# Shaping a minibinder for a GNAT acetyltransferase

The target is a GNAT family N-acetyltransferase from the Terrabacteria group, possibly one domain of a larger protein. Its site spans a helix face, arginine-rich strands and neighbouring loops.

Target sequence: MVTLRALSPDDAPALARVYSGASTRHTTGKPLTLDQAHDKIRTALARAAETPRAQWSWGILTDDELIGLIALRRRAPSMGTISYILREDSWDNGYATLAADQVVSIAFTTAGLNRLEAMHHPDNPASGRVLIKAGFTRVGTSDRHTDDGTTVPYQTYALQKP

Starting binder, 79 residues: MNAKYLNDEEKVKFIARVLRRRLNTVRPEMEYKGYPFRELFDYLFKKFLEKLEKGELKDMTQEEIFYKVASEVDEVLGM

Co-folded model of the target and the binder:
Amino acid sequence: MVTLRALSPDDAPALARVYSGASTRHTTGKPLTLDQAHDKIRTALARAAETPRAQWSWGILTDDELIGLIALRRRAPSMGTISYILREDSWDNGYATLAADQVVSIAFTTAGLNRLEAMHHPDNPASGRVLIKAGFTRVGTSDRHTDDGTTVPYQTYALQKP
Amino acid sequence: MNAKYLNDEEKVKFIARVLRRRLNTVRPEMEYKGYPFRELFDYLFKKFLEKLEKGELKDMTQEEIFYKVASEVDEVLGM
Repeated sequence: MVTLRALSPDDAPALARVYSGASTRHTTGKPLTLDQAHDKIRTALARAAETPRAQWSWGILTDDELIGLIALRRRAPSMGTISYILREDSWDNGYATLAADQVVSIAFTTAGLNRLEAMHHPDNPASGRVLIKAGFTRVGTSDRHTDDGTTVPYQTYALQKP
Repeated sequence: MNAKYLNDEEKVKFIARVLRRRLNTVRPEMEYKGYPFRELFDYLFKKFLEKLEKGELKDMTQEEIFYKVASEVDEVLGM
């Protein structure tokens, strides 16, 4: 069972643990400090309070333990993107797919979106499998410039509201 | 109760306001990436002025412009 809930400042230590180890390879590139985890939560809460709202962020929990973060970002009036990260020791349990399924449902109902998009680094095919299980279809690539100056062809996926 | 549209002068002022507000929400991330507020603001503002000149913001509502500005801030910061 995976539960999604809003972040609180008390989640910062657990969130810093999510952003450690291999989970950071294609995200931050290095572990977050506790202060950086607090800052990430503060940003998420500030954006949740905006009008119009363009970002939803949830902690991903199992047995009341925060093991990840999943976000929905509105990019246009009826289109948004999802992204997620899981703590490395929680991989390969289907948790990402369960979280994605819940966010897809929220996106097409409460958020009023008609289309979702997502992407992953080409060296992270496990993320592609999660997206396919959540109903996304691979649609191409999108070049992204990384902090080290290289260009990476991220794999792109889309899902239309049925 | 319809979508609000802005003329070009109003678009310029709105873009500047949204950029300033959005960049303030991510000041720690900007510092982490080594981007001073003024430099990133000027870069993004110039980018949007170019879009306006090219007609890329033509026929957009105020809300659509907000989402586009918000998305561009996220993209430049890798968020």

All structures here come from computer models, and all outcomes are calculated from them rather than measured. Each trial mutates the template, meaning the best binder so far. Target residues are labelled as such; all others belong to the binder.

## The arginine patch and proline loops

Trial 1. What does R22H/F66L/Y67V do? In helix 1, R22 forms a salt bridge with target E50 but lies against the similarly charged target R47. In helix 3, F66 and Y67 rest on target P52, and Y67 also contacts target A54, A76 and P77 and hydrogen-bonds to target R74.

Result: Predicted binding is about unchanged, and the template stays. H22 only grazes the target, L66 still meets target P52, and V67 keeps target R74 and A76. D74 loses salt bridges to target R73 and R75, but new contacts, including T25 against target R47, may compensate.

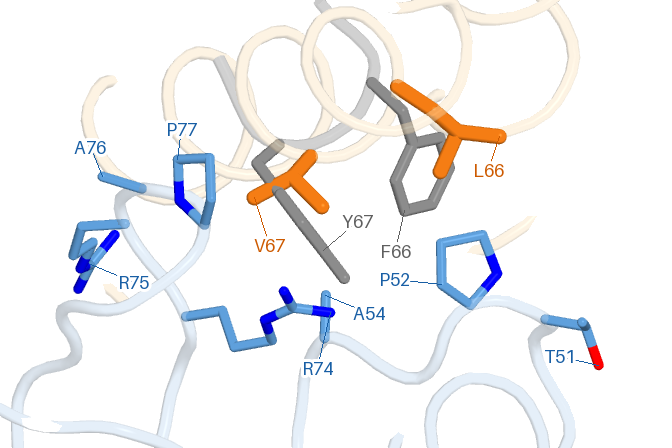
Y67V and F66L near target P52, R74 and A76, with old side chains gray, new ones orange and target residues blue. Only one of the repeated predictions is pictured each time, with dashes for its possible hydrogen bonds; the text goes by what most predictions agree on, which may be fewer bonds.

Trial 2. How does R22F/S71T/E75Y fare? R22 lies against target R47 and E50. In helix 3, S71 brushes target R74 and R75, while E75 has no lasting contact.

Result: It ranks better and becomes the template. F22 covers target R47 and E50, T71 meets target R75, and Y75 skims target R75 and R144. R21 now pairs with target E50. Relief of repulsion from target R47 may contribute, though removing R22 brings no net gain in trial 1.

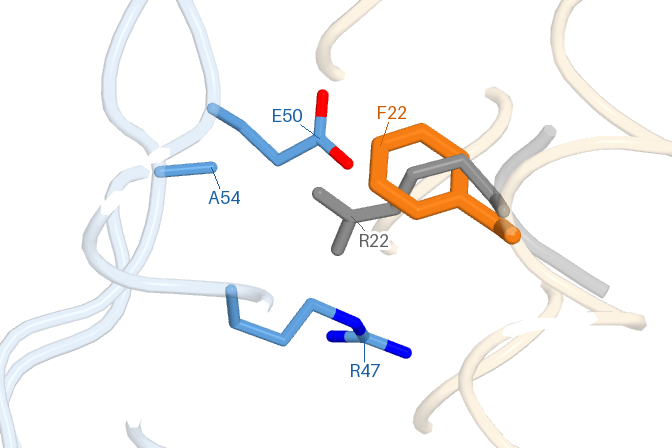
R22F beside target R47, E50 and A54.

Trial 3. What follows from F22M/L52Q? F22 covers target R47 and E50; L52, in helix 2, has no steady target partner.

Result: It ranks far worse, with no reliable binding arrangement. Flexible methionine may replace the flat ring poorly, or glutamine may disturb the binder's fold.

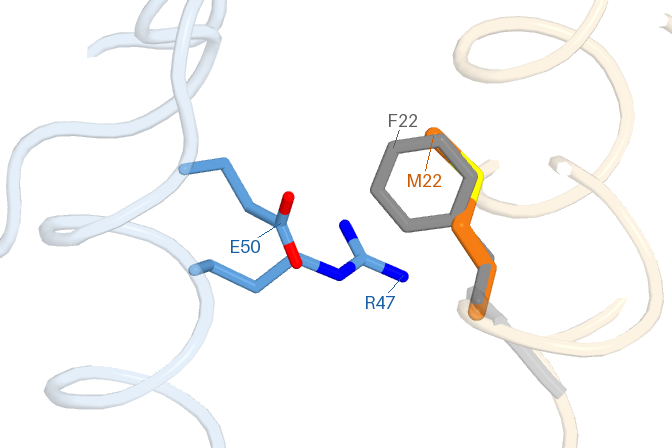
F22M overlaid on the template's pose, near target R47 and E50.

Trial 4. How does V26T/F66Y/M79F compare? V26, in helix 1, lightly touches target T43 and R47, F66 rests on target P52, and M79, in the terminal loop, brushes target R73 and R75.

Result: Predicted binding is greatly reduced, and the binder's placement is uncertain. A polar threonine might suit position 26 poorly, but the contacts do not identify a cause.

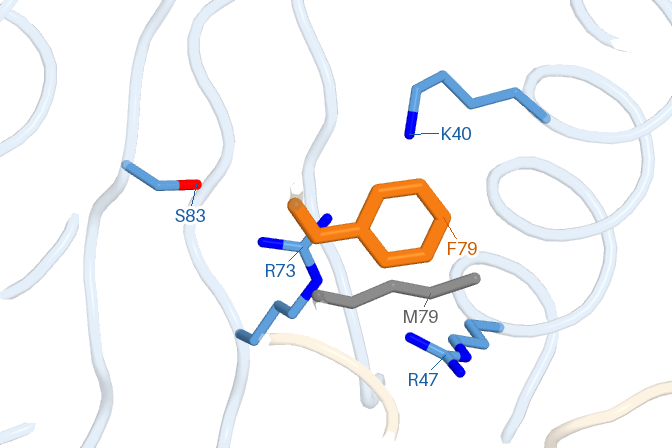
M79F with target K40, R47, R73 and S83.

Trial 5. What about F22M/F66Q/D74E? F22 contacts target R47 and E50, and F66 target P52. D74, in helix 3, forms salt bridges with target R47, R73 and R75.

Result: The set is predicted to be very harmful, leaving no convincing complex. Glutamate keeps the charge, but its extra length may misplace it among the arginines. Losing the aromatic rings could matter too, especially as F22M also appears in trial 3.

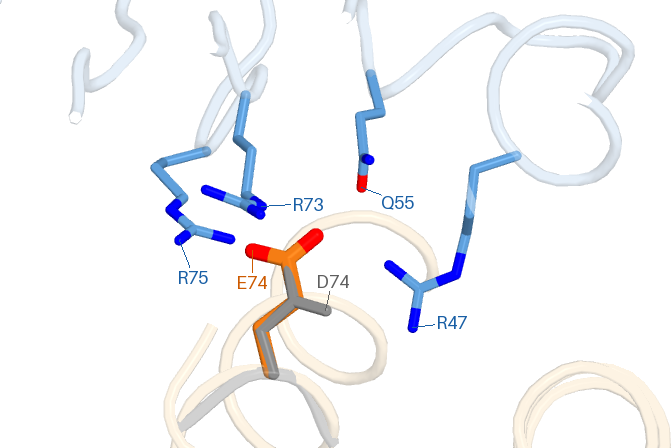
D74E overlaid on the template's pose, among target R47, R73 and R75.

## Along the target helix and its flanks

Trial 6. What does E29R/Y67F change? E29, in helix 1, hydrogen-bonds to target T43. Y67 lies across target P52, A54 and R74 through P77, hydrogen-bonding to target R74.

Result: The variant ranks far worse and cannot be placed with confidence. Since trial 1 tolerates valine at 67, the likelier cause is the charge reversal at 29, near positive target K40.

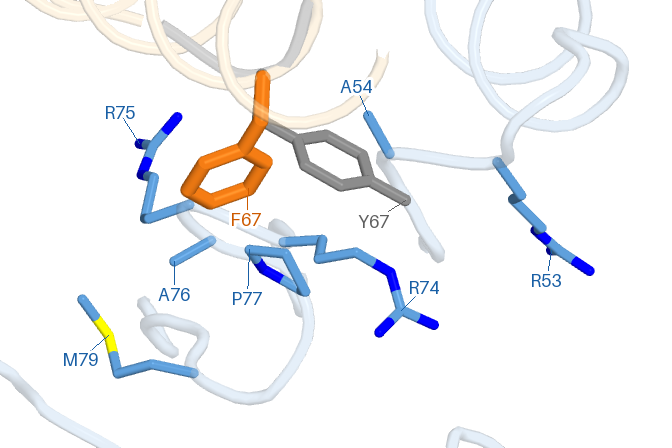
Y67F overlaid on the template's pose, near target A54, R74, A76 and P77.

Trial 7. How does T25I/F66Y fare? T25, in helix 1, makes a backbone hydrogen bond with target T43, and F66 sits against target P52.

Result: Predicted binding is improved, and both mutations enter the template. I25 spreads over target T43, A46, R47 and E50, while Y66 keeps its packing and hydrogen-bonds to the backbone of target P52. M79 settles against target R73, and K33 loses a salt bridge to target D147. Broader nonpolar contact, the added hydroxyl, or both may explain the gain.

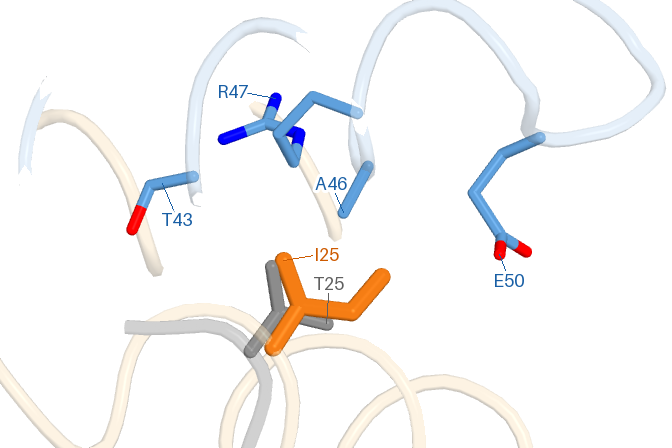
T25I beside target T43, A46, R47 and E50.

Trial 8. What happens with Y32Q/E64D/M79Q? Y32, in helix 1, contacts target K30 and Q36; E64, in helix 3, meets target P77; and M79 leans on target R73.

Result: This design is predicted to bind much more weakly. Q32 keeps only target Q36, D64 has no stable contact, and D74 loses its bridge to target R73. Q79 gains hydrogen bonds with target R73 and R75, which apparently fail to offset the combined losses.

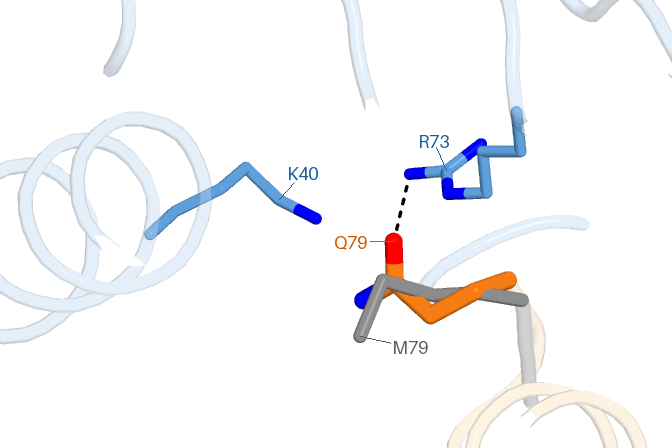
M79Q near target K40 and R73.

Trial 9. How does Y32E/L40A/A70I/M79F compare? Y32 contacts target K30 and Q36, and M79 target R73. A70, in helix 3, grazes target R47; L40, in helix 2, has no regular target contact.

Result: The combination is predicted to be helpful and becomes the template. E32 hydrogen-bonds to target Q36, I70 and F79 make only glancing contacts, and A40 stays off the interface. V26, E29 and D74 gain packing against target T43, K40 and R75 respectively, while F22 and I25 now rest only on target E50. The benefit may come from the new bond or this redistributed packing.

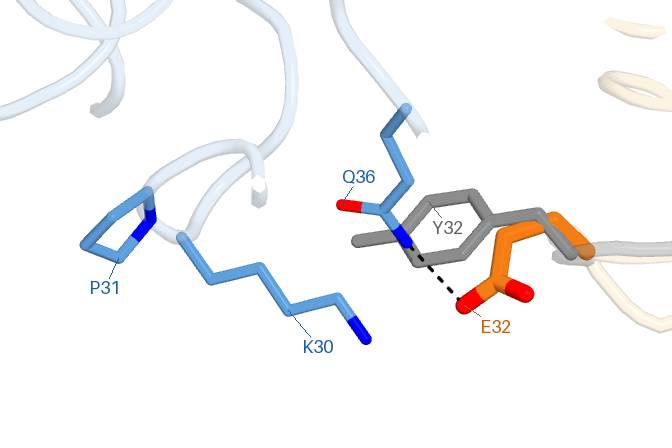
Y32E near target K30, P31 and Q36.

## Charged contacts on the helix and strands

Trial 10. What does P28D/E29D/K33R/I70D do? In helix 1, P28 rests on target D39, E29 pairs with target K40 and hydrogen-bonds to target T43, and K33 skims target D147. I70 brushes target R47, A54 and R75.

Result: It ranks far worse, with no dependable pose. D28 may repel target D39, D29 may be too short for its partners, and D70 may disrupt nonpolar packing.

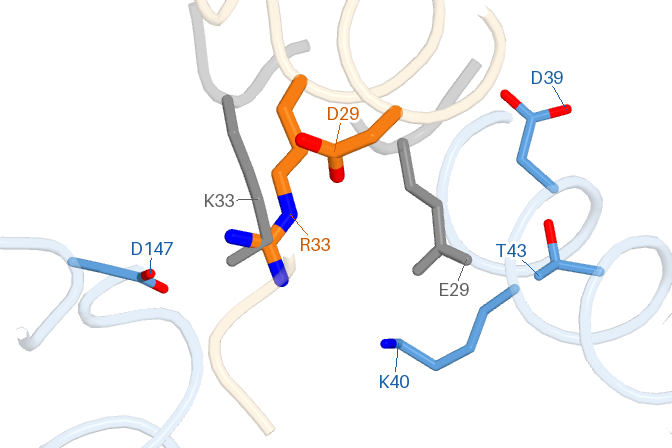
K33R and E29D overlaid on the template's pose, near target D39, K40, T43 and D147.

Trial 11. What about I25M/E29K? I25 lies against target E50, and E29 engages target K40 and T43.

Result: Predicted binding is sharply reduced, and no clear interface emerges. Lysine would turn attraction to target K40 into repulsion, consistent with trial 6, although I25M may contribute.

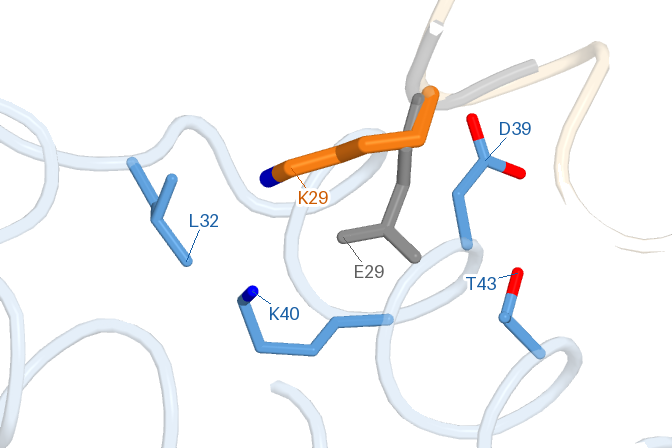
E29K overlaid on the template's pose, near target D39, K40 and T43.

Trial 12. How does E63V/T71S fare? In helix 3, E63 contacts target P77 and T71 contacts target R75.

Result: The pair is predicted to be harmless, ranking about the same, and is not kept. V63 grazes target P52 and P77, while S71 and Y67 gain hydrogen bonds to target R75 and R74 respectively. V26 and E29 lose their hold on target T43, so gains and losses plausibly cancel.

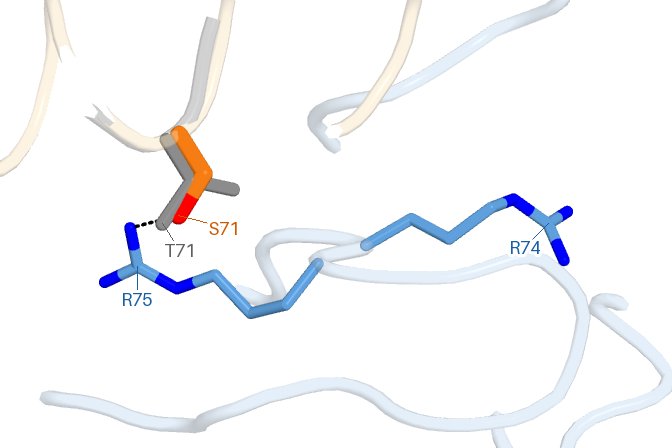
T71S beside target R74 and R75.

Trial 13. What follows from R21Y/D74A? R21, in helix 1, forms a salt bridge with target E50, as D74 does with target R47, R73 and R75.

Result: These mutations are predicted to be very harmful, and the binder finds no trustworthy placement. Both remove a charge complementary to the target, a likely cause, though their shares cannot be separated.

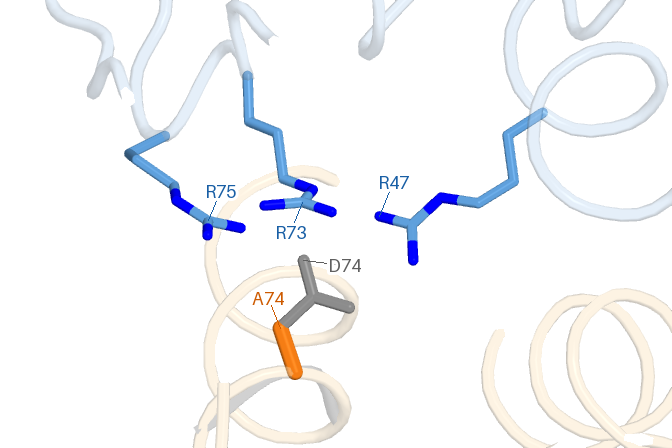
D74A overlaid on the template's pose, among target R47, R73 and R75.

## The rim and neighbouring contacts

Trial 14. What does K33Y/Y66T change? K33 lightly touches target D147. Y66 lies on target P52 and hydrogen-bonds to its backbone.

Result: The variant ranks far worse, and the binder shifts. Y33 grazes target L32 and Q36, and T66 meets target P52 without the bond, perhaps because it is too short. P28 leaves target D39 and E32 loses its hydrogen bond to target Q36, suggesting that the damage spreads beyond the mutated positions.

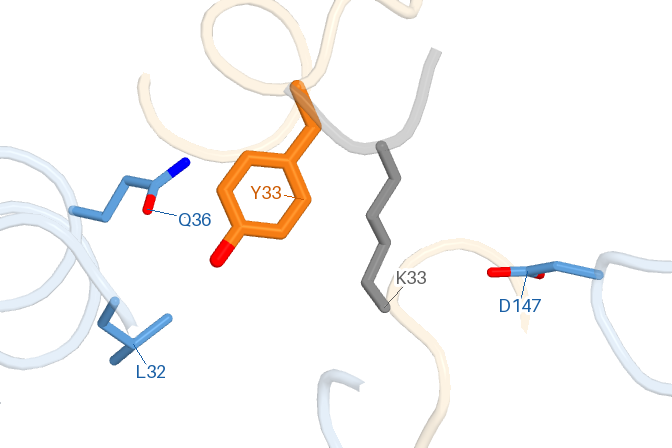
K33Y with target L32, Q36 and D147.

Trial 15. How does E29K/E63Y/Y66H/G78R compare? E29 engages target K40 and T43, E63 target P77, and Y66 target P52. G78, in the terminal loop, skims target R144.

Result: It is predicted to bind much more weakly, with no well-defined complex. Charge reversal at 29 is again a suspect, though the other mutations could add to the loss.

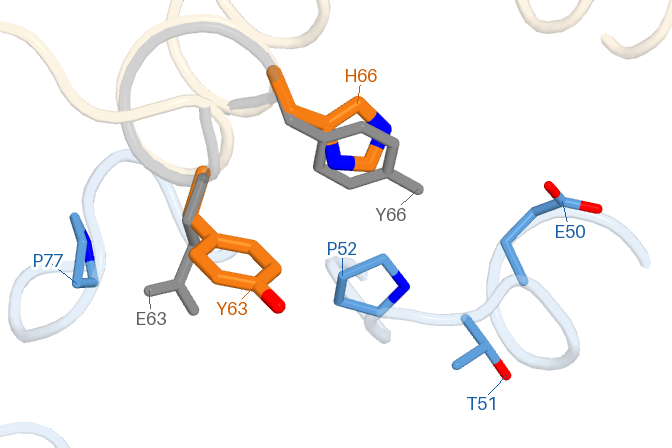
E63Y and Y66H overlaid on the template's pose, near target P52 and P77.

Trial 16. What happens with I25V/E32H/K33R? I25 contacts target E50, E32 hydrogen-bonds to target Q36, and K33 brushes target D147.

Result: It ranks far worse, and its pose is unresolved. Valine offers less packing surface and histidine may not preserve the bond to target Q36, but an effect of K33R, shared with trial 10, cannot be excluded.

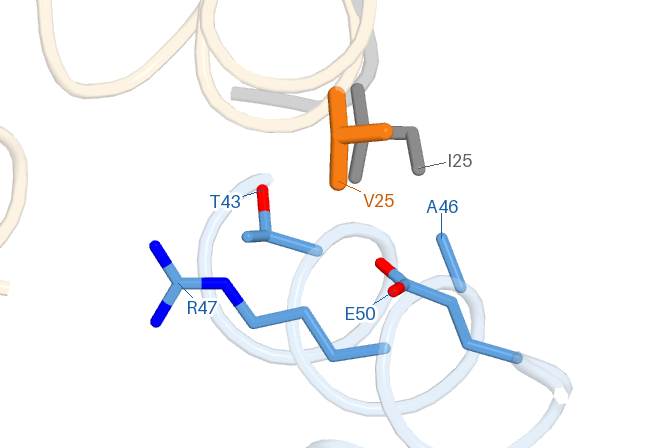
I25V beside target T43, A46, R47 and E50.

## The whole interface

The best design comes from trial 9 and carries R22F/T25I/Y32E/L40A/F66Y/A70I/S71T/E75Y/M79F. It ranks far better than the start, and its interface is predicted with confidence.

Final sequence: MNAKYLNDEEKVKFIARVLRRFLNIVRPEMEEKGYPFREAFDYLFKKFLEKLEKGELKDMTQEEIYYKVITEVDYVLGF

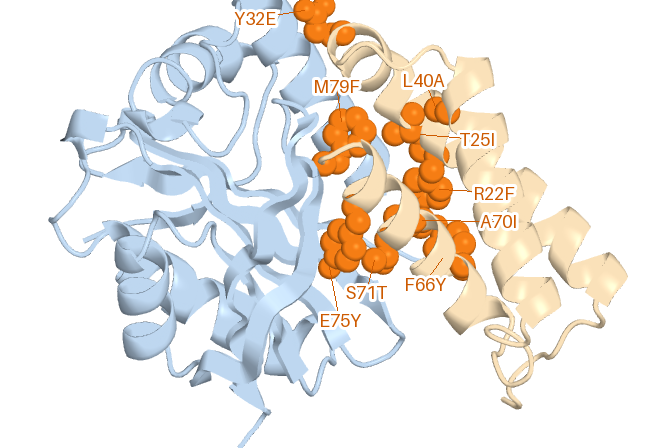
The final complex, with the target pale blue, the binder pale orange and side chains that differ from the start as orange spheres.

Because mutations always come in groups, preferences at single positions are inferences. The predictions favor matched charges: D74 among target R47, R73 and R75, E29 beside target K40, and R21 opposite target E50.

Around these, they favor nonpolar F22, I25, V26 and P28 along the target helix, with E32 hydrogen-bonding to target Q36. On helix 3, Y66 supplies both a ring and a hydroxyl for target P52, while Y67 and E64 cover the region around target P77. There appears to be some latitude for valine at 63 or 67 and serine at 71.

The predictions disfavor a positive or shorter residue at 29, a longer or uncharged one at 74, methionine at 22, and polar replacements for the six-membered ring at 66.